Our target was a BON domain-containing protein from Devosia pacifica, or possibly just one domain of it. The site was a stretch of loops and helices where a small hydrophobic patch lay among positively charged side chains.

Here is the target: MRGGQPEKCISSRERAMRDMVMSAVRSKIARDRLRCDQVIISGRPMLTKYRERILRGEFENISLRRSILIADAVGVQIDLQVAA

And here is the starting minibinder, 93 residues long: GKLTEEEAVDELDRDFKKFKSSGYVKDPIEFALYVLEELKEDPDDDVELARLAIRVLKRNGVPKSRIKEAADEFGEMVKSDKLVKALKEAVNS

Predicted complex (target, then binder):
């Protein structure tokens, strides 16, 4: 995936998980028309530049860890299932 | 979605104005530090954002000496020659 930023995720599985989380984040932001001041991370609103990147589907500069933080901020529930 | 450099500065400056009017920051230095804080984990991640933060400081009347001081202090905290170079270039432009 090319979005002008270096890829943060190391493995294809990590990328797939990050992309799943961020796709849900993108859909939540679009569906609920969330403004930057409604997405608070560490006490500060999201920058317009990052909101626009997410809406364009540009996720490569977002680690899996950070995608989970963003999901929490926008109210996307993440349920982990581990198959035995 | 490519903005010209001027459009990108305008966009970030509007973010500053909204942050300030909403009470998240009190002045342009505090805003720029928040923007630069986004780069601490991955300082090479968005070098352009660092340049834009410096441009917002200049646009808002921050003296060059205060801009240089803030940029130098942040540059010492990060392990990125690319980011440090970008900050110095932006301050001097």
């Amino acid at each position: 995936m090319r979005g002008g930023q270096p890829e943060k995720c190391i493995s294809s599985r990590e990328r797939a998980m990050r992309d799943m989380v961020m796709s849900a984040v993108r859909s939540k932001i679009a569906r609920d028309r969330l403004r930057c001041d409604q997405v608070i991370i560490s006490g500060r609103p999201m920058l317009t530049k990052y909101r626009e990147r997410i809406l364009r589907g540009e996720f490569e500069n977002i680690s899996l860890r950070r995608s989970i933080l963003i999901a929490d901020a926008v109210g996307v529930q993440i349920d982990l299932q581990v198959a035995a | 979605g490519k903005l010209t450099e001027e459009e990108a500065v305008d966009e970030l400056d509007r973010d500053f104005k909204k942050f300030k009017s909403s009470g998240y920051v009190k002045d342009p230095i505090e805003f720029a530090l928040y923007v630069l804080e986004e780069l601490k984990e991955d300082p090479d991640d968005d070098v352009e954002l660092a340049r834009l933060a410096i441009r917002v400081l200049k646009r808002n009347g921050v003296p060059k000496s205060r801009i240089k001081e803030a940029a130098d202090e942040f540059g010492e905290m990060v392990k990125s020659d690319k980011l440090v170079k970008a900050l110095k270039e932006a301050v001097n432009s």

Every structure and outcome you will see was computed, and none was checked by experiment.

In the starting model, the binder's F19, F31, Y34, V35 and L49 gathered around target L47. Beside them, binder D15 hydrogen-bonded to target T48, and other acidic residues paired with the target's K8, K49, R53, R65 and R66. A script then chose mutations in the binder, always building on the best design so far, which I'll call the incumbent.

## Design 1: L49W

L49W, in helix 3, was predicted to preserve affinity compared with the incumbent. The leucine had rested against target L47 and Y50. The tryptophan kept L47 but traded Y50 for the target's K49 and R53, and binder E38 also lost touch with Y50. The exchange apparently came out even, so the starting design stayed.

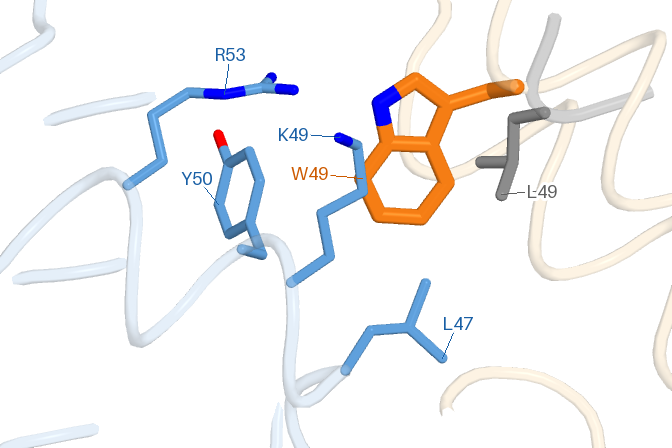
L49W is shown with the old side chain in gray, the new one in orange, and target L47, K49, Y50 and R53 in blue. These views use one predicted model apiece and draw its polar contacts as dashes; the description keeps to bonds found in a majority of the models.

## Design 2: E30Q and Y34I

When E30Q and Y34I were introduced into helix 2, the computed verdict was essentially no change. Position 30 had no stable partner before or after. At 34, isoleucine still leaned on target R44 but gave up the tyrosine's contact with L47 and its hydrogen bond to the P45 backbone. Elsewhere, binder D45 picked up target P6. Neither mutation was kept.

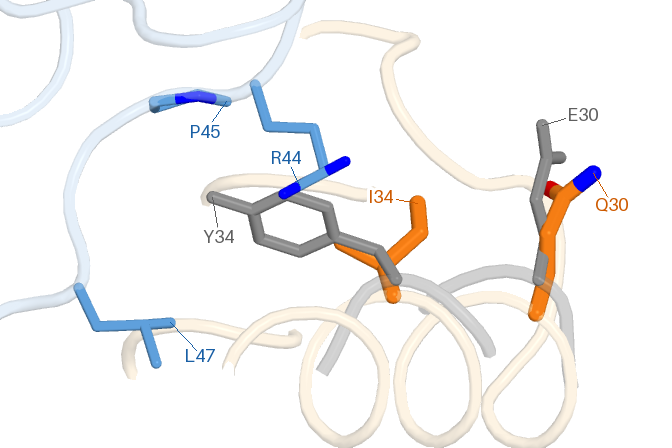
Y34I and E30Q are shown with target R44, P45 and L47.

## Design 3: K2E and Y34D

Honestly, the K2E and Y34D mutant looked like a wash in the prediction. Near the binder's N-terminus, K2 had only grazed target G3, and glutamate found no lasting contact. Aspartate at 34, like isoleucine before it, retained only target R44. With such different replacements tolerated, I would infer that the tyrosine's other contacts counted for little. The incumbent stood.

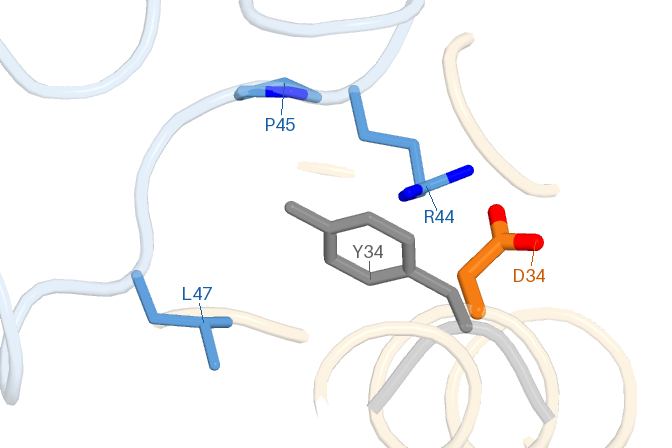
Y34D is shown with target R44, P45 and L47.

## Design 4: F19W

The F19W variant gained predicted affinity and became the incumbent. From helix 1, the phenylalanine had covered target P45 and L47, and the tryptophan held on to these while reaching R44 as well. A broad aromatic face suits both a proline ring and the long side chain of arginine, so fuller coverage of this target loop probably explains the gain.

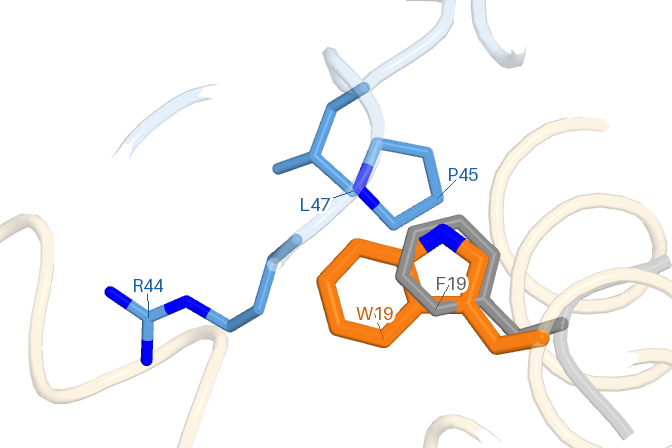
F19W is shown with target R44, P45 and L47.

## Design 5: E38I, P43L and D44K

Together, E38I, P43L and D44K were predicted to enhance affinity, and all were carried forward. In helix 2, position 38 exchanged a salt bridge with target R66 for glancing contacts with L47, Y50 and R66. In the following loop, where neither P43 nor D44 had engaged steadily, L43 now settled against target Y50, N61 and I62, and K44 brushed N61.

The binder also shifted on the target. Its E30 gained a salt bridge, and its Y24 a backbone hydrogen bond, with target R44. Meanwhile, its salt bridges from D42 to target K8 and from D46 to target K49 disappeared, and its E11 approached the like-charged target E52. The leucine's hydrophobic packing is a tempting explanation, but we can't single out any one mutation.

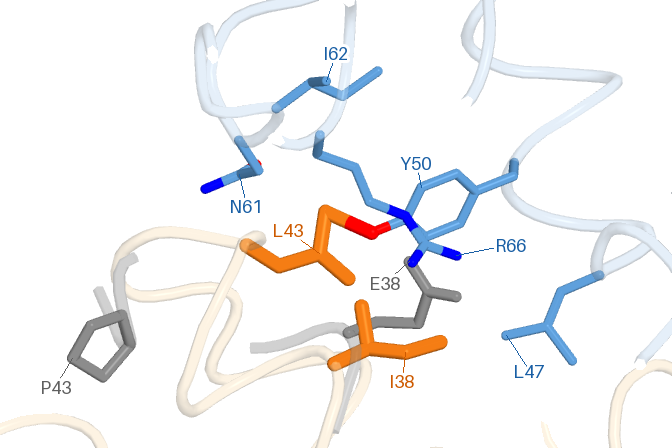
P43L and E38I are shown with target L47, Y50, N61, I62 and R66, with the old binder overlaid on the new pose.

## Design 6: Y24K, D42S and L49F

With Y24K, D42S and L49F, the predicted verdict was severe impairment. The binder could no longer be placed reliably, so I can only tell you what was there before. Its loop residue Y24 had lain across target G43, R44 and P45, its D42 had skimmed target N61, S63, R65 and R66, and its L49 had met target Y50. Losing the aromatic cover at 24 may have mattered, though the causes can't be separated. The mutations were dropped.

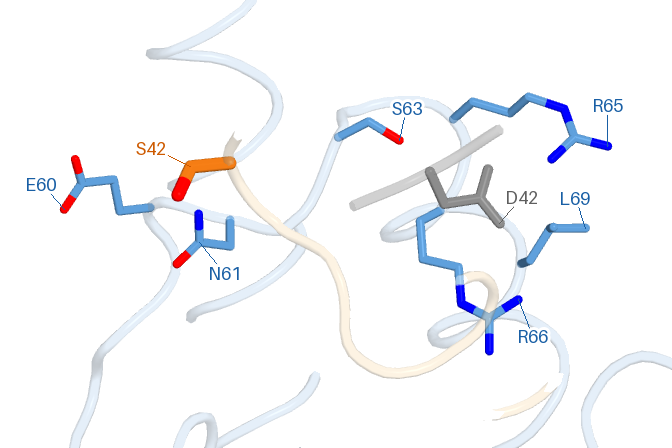
D42S is overlaid on the earlier design's pose, with target E60, N61, S63, R65, R66 and L69.

## Design 7: V35L and I38L

The V35L and I38L mutant looked like an improvement in the model, and it took over as incumbent. Both of these helix 2 positions had made only faint contact. Now L35 sat against target L47, and L38 against target R66. Leucine reaches farther than valine and favors a helix more than either beta-branched residue, so reach and helix stability may both have helped.

Elsewhere, binder K44 gained target S63, and binder E11 was no longer close to target E52, while the binder's D15 and L43 let go of target L47 and I62, respectively.

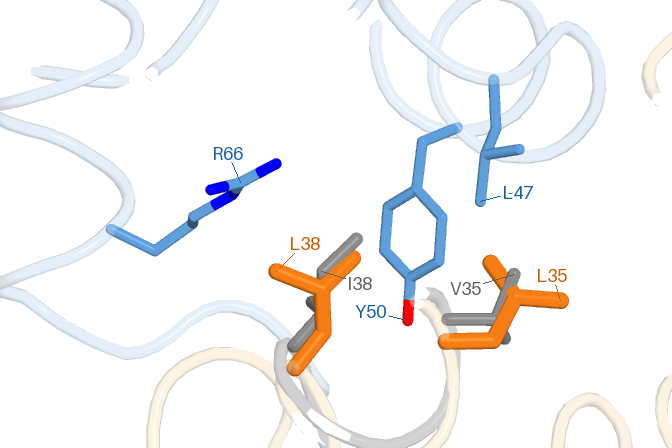
I38L and V35L are shown with target L47, Y50 and R66.

## Design 8: D15E

The D15E variant lost a great deal of predicted affinity and was set aside. Locally, you would hardly know why: this helix 1 residue still hydrogen-bonded to the side chain and backbone of target T48, and even added contact with L47. But binder E11 left T48 and came near target E52, and binder D42 lost its backbone hydrogen bonding to target S63. Perhaps accommodating the extra methylene nudged the rest of the interface out of register.

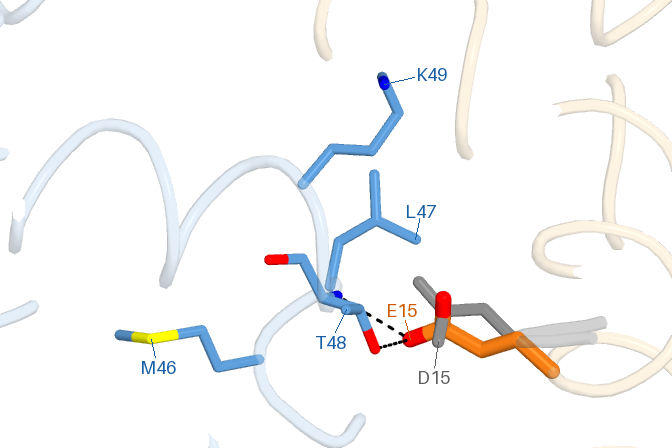
D15E is shown with target M46, L47, T48 and K49.

## Design 9: E30Y and L43G

E30Y with L43G was predicted to reduce affinity sharply, and the incumbent remained. No trustworthy arrangement of the complex emerged. The mutations removed the acid that had paired with target R44 and the leucine that had rested on target Y50. Glycine may also have loosened the binder's loop, but this design alone couldn't assign the blame.

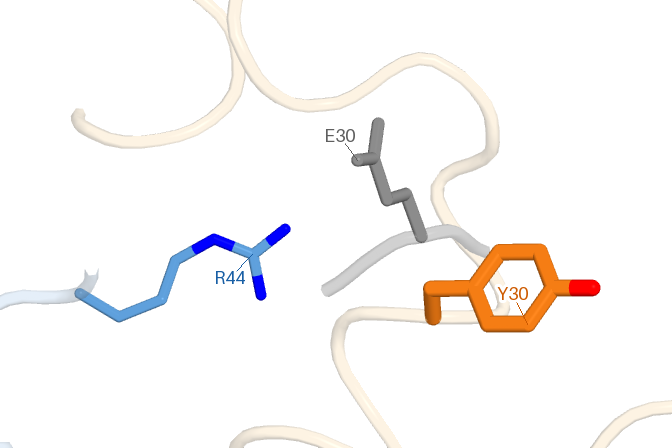
E30Y is overlaid on the earlier design's pose, with target R44.

## Design 10: E30D

When E30D was introduced alone, the verdict for modelled binding was no real change, and it wasn't adopted. The shorter acid no longer formed the salt bridge to target R44, or any other steady contact. That suggests the bridge was worth little, as is often true of charge pairs exposed to water.

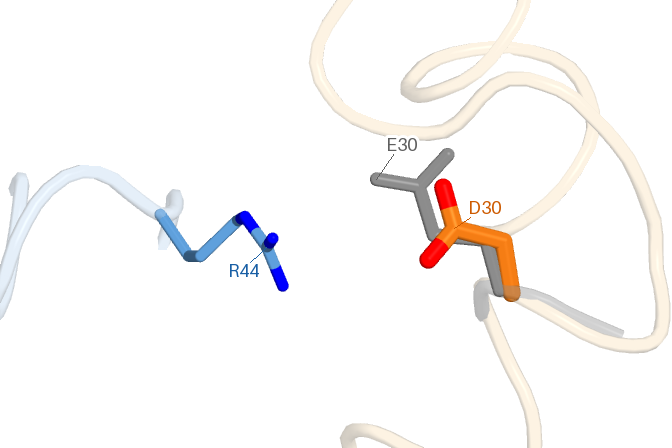
E30D is shown with target R44.

## Design 11: A8K, L35M and K44I

The A8K, L35M and K44I mutant looked like a long step backward in the prediction, and it was discarded. Position 8, in helix 1, had no steady contact either way, and methionine at 35 still met target L47. The visible difference was at 44. Lysine had lain against target S63 and hydrogen-bonded through its backbone to N61, whereas isoleucine merely grazed target K8 and N61.

Backbone hydrogen bonds from binder D42 to target S63 and from binder Y24 to target R44 went too, and new contacts with target L47 and K49 didn't compensate. I suspect the beta-branched residue disturbed the loop, although it wasn't tested alone.

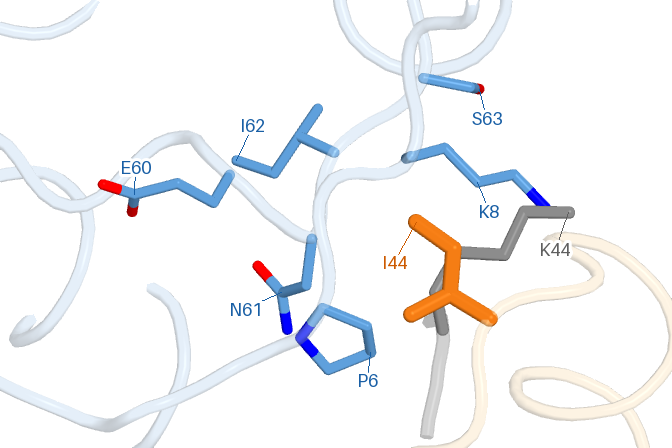
K44I is shown with target P6, K8, E60, N61, I62 and S63.

## Design 12: D42N and L49R

The variant with D42N and L49R lost much of its predicted affinity and wasn't kept. Its position on the target was too uncertain to read. In the incumbent, D42 had formed salt bridges with target R65 and R66, and L49 had touched target L47. Removing an acid and putting arginine in a hydrophobic position would both be expected to sit poorly with this basic site, so either could have been responsible.

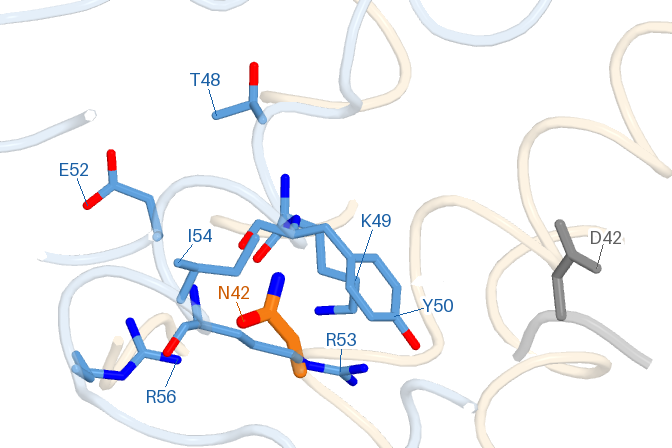
D42N is overlaid on the earlier design's pose, in a view that includes target T48, K49, Y50, E52, R53, I54 and R56.

## Design 13: G1A and E30S

G1A with E30S was predicted to leave affinity about where it was, so the incumbent held. The binder's first residue lost a fleeting contact with target R56. Serine at 30 gave up the salt bridge to target R44, and binder Y24 lost its backbone hydrogen bond to that same residue. Once again the bridge seemed dispensable, which makes L43G the likelier culprit in design 9, though a bulky tyrosine at 30 might have caused its own trouble.

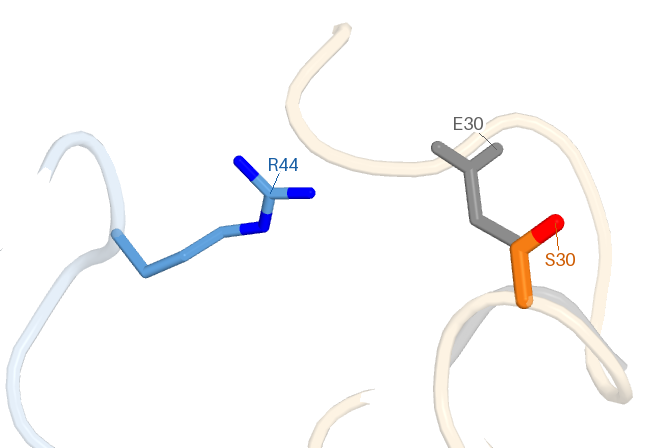
E30S is shown with target R44.

## Design 14: E48Y

With E48Y in helix 3, the computed verdict was heavy impairment, and the glutamate stayed. It had formed salt bridges with target K49 and R53, while tyrosine scarcely reached K49. Binder D42 also lost its backbone bonding to target S63 and its bridge to R65. New contacts with target L47, and a bridge from binder E41 to R65, didn't make up for it. Unlike the acid at 30, this one seems to have helped hold the binder in place.

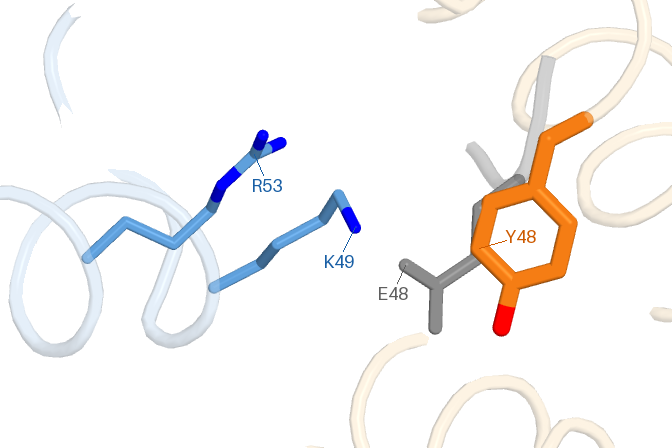
E48Y is shown with target K49 and R53.

## Design 15: L43I

Honestly, the modelled L43I mutant looked like a draw, and it wasn't carried forward. Isoleucine kept target Y50 and added I62. Binder Y34 gained a hydrogen bond to target R66, while helix 3 rearranged and shed some of its packing around target L47 and K49. Either hydrophobic side chain apparently served at 43.

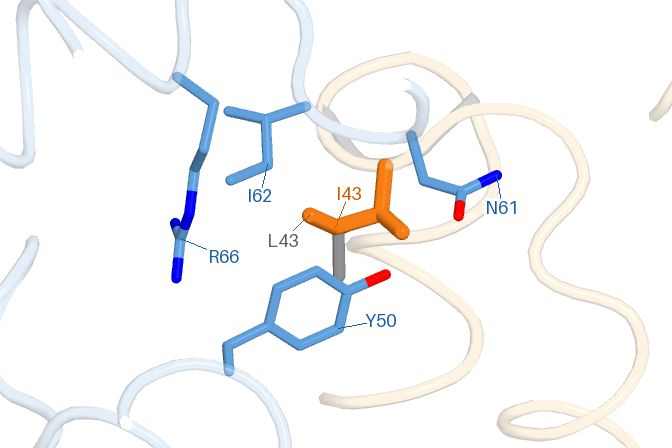
L43I is shown with target Y50, N61, I62 and R66.

## Design 16: D42E

The D42E variant kept its predicted affinity without displacing the incumbent. Glutamate reproduced the backbone hydrogen bonding to target S63 and the salt bridges to R65 and R66, and binder K44 added packing against target N61. Notice that this was the same substitution that had cost so much at 15. Here the charged partners were long, flexible arginines, which could plausibly absorb the extra length.

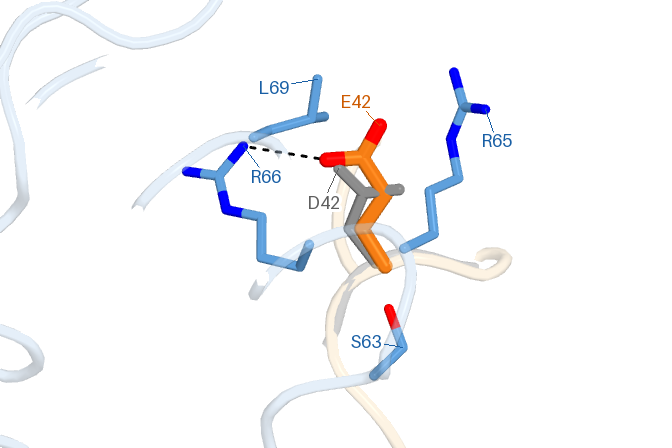
D42E is shown with target S63, R65, R66 and L69.

## Design 17: D15N and D42A

D15N with D42A was predicted to weaken binding greatly, and the pair was rejected. There was no dependable complex to inspect. Asparagine changed the group that had hydrogen-bonded to target T48, and alanine removed the charge facing target R65 and R66. Every design that neutralized position 42 had fared badly, which hints that the charge mattered, but each carried other mutations too.

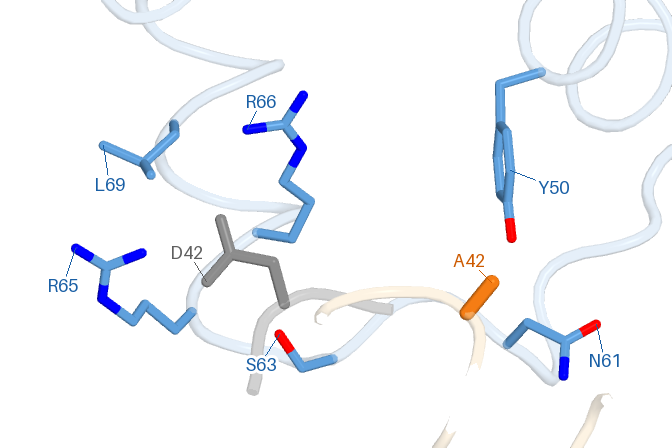
D42A is overlaid on the earlier design's pose, with target Y50, N61, S63, R65, R66 and L69.

## Design 18: K44S and L49F

When K44S and L49F were introduced, the predicted verdict was a large loss, and neither was retained. Serine lost the hold on target N61 and S63 and only brushed P6 and K8, while phenylalanine met target K49 instead of L47. The binder shifted, and its D42 parted from target S63 and R65, although its E41 picked up R65 and its D15 regained L47. Since tryptophan had been tolerated at 49, I lean toward the loop mutation as the cause, but that tolerance was seen in a different background.

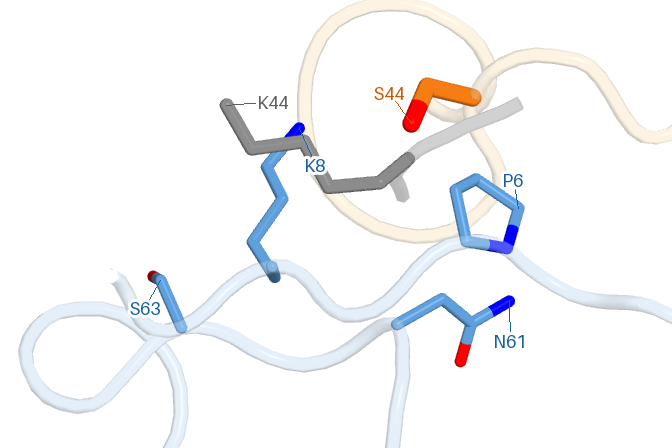
K44S is shown with target P6, K8, N61 and S63.

## What the predictions favored

The overall best was design 7, which carried F19W, V35L, E38L, P43L and D44K relative to the start. It was predicted to bind far better than the starting design, and its interface was modelled with confidence.

Here is its sequence: GKLTEEEAVDELDRDFKKWKSSGYVKDPIEFALYLLELLKEDLKDDVELARLAIRVLKRNGVPKSRIKEAADEFGEMVKSDKLVKALKEAVNS

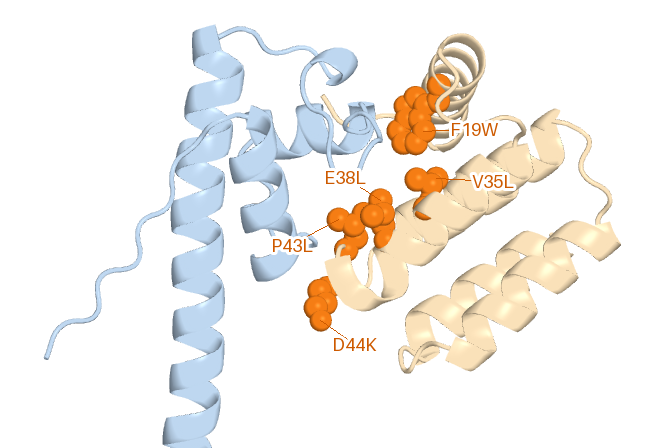
The whole final complex is shown with the target in pale blue, the binder in pale orange, and the side chains that differ from the start as orange spheres.

So what did this target want? First, the predictions favored good coverage of its hydrophobic patch. The binder's aromatic W19 and Y24 lay over target R44 and P45, and its W19, F31, L35 and L49 surrounded target L47. Leucine at 38 met target R66, and either leucine or isoleucine at 43 suited target Y50.

Second, they favored well-placed acids: the short aspartate at 15 for target T48, glutamate at 48 for target K49 and R53, and either acid at 42 for target R65 and R66. Third, they favored a binder loop, with lysine at 44, whose backbone hydrogen-bonded to target N61 and S63. The bonding to S63 was lost in every much poorer design whose contacts could be read.

Binder positions 30 and 34 were more forgiving. What the predictions argued against was lengthening the acid at 15 or trading the one at 48 for tyrosine. Less certainly, because these mutations came in combinations, they also argued against neutralizing 42, removing the ring at 24 or the side chain at 43, replacing the lysine at 44, and putting a positive charge at 49.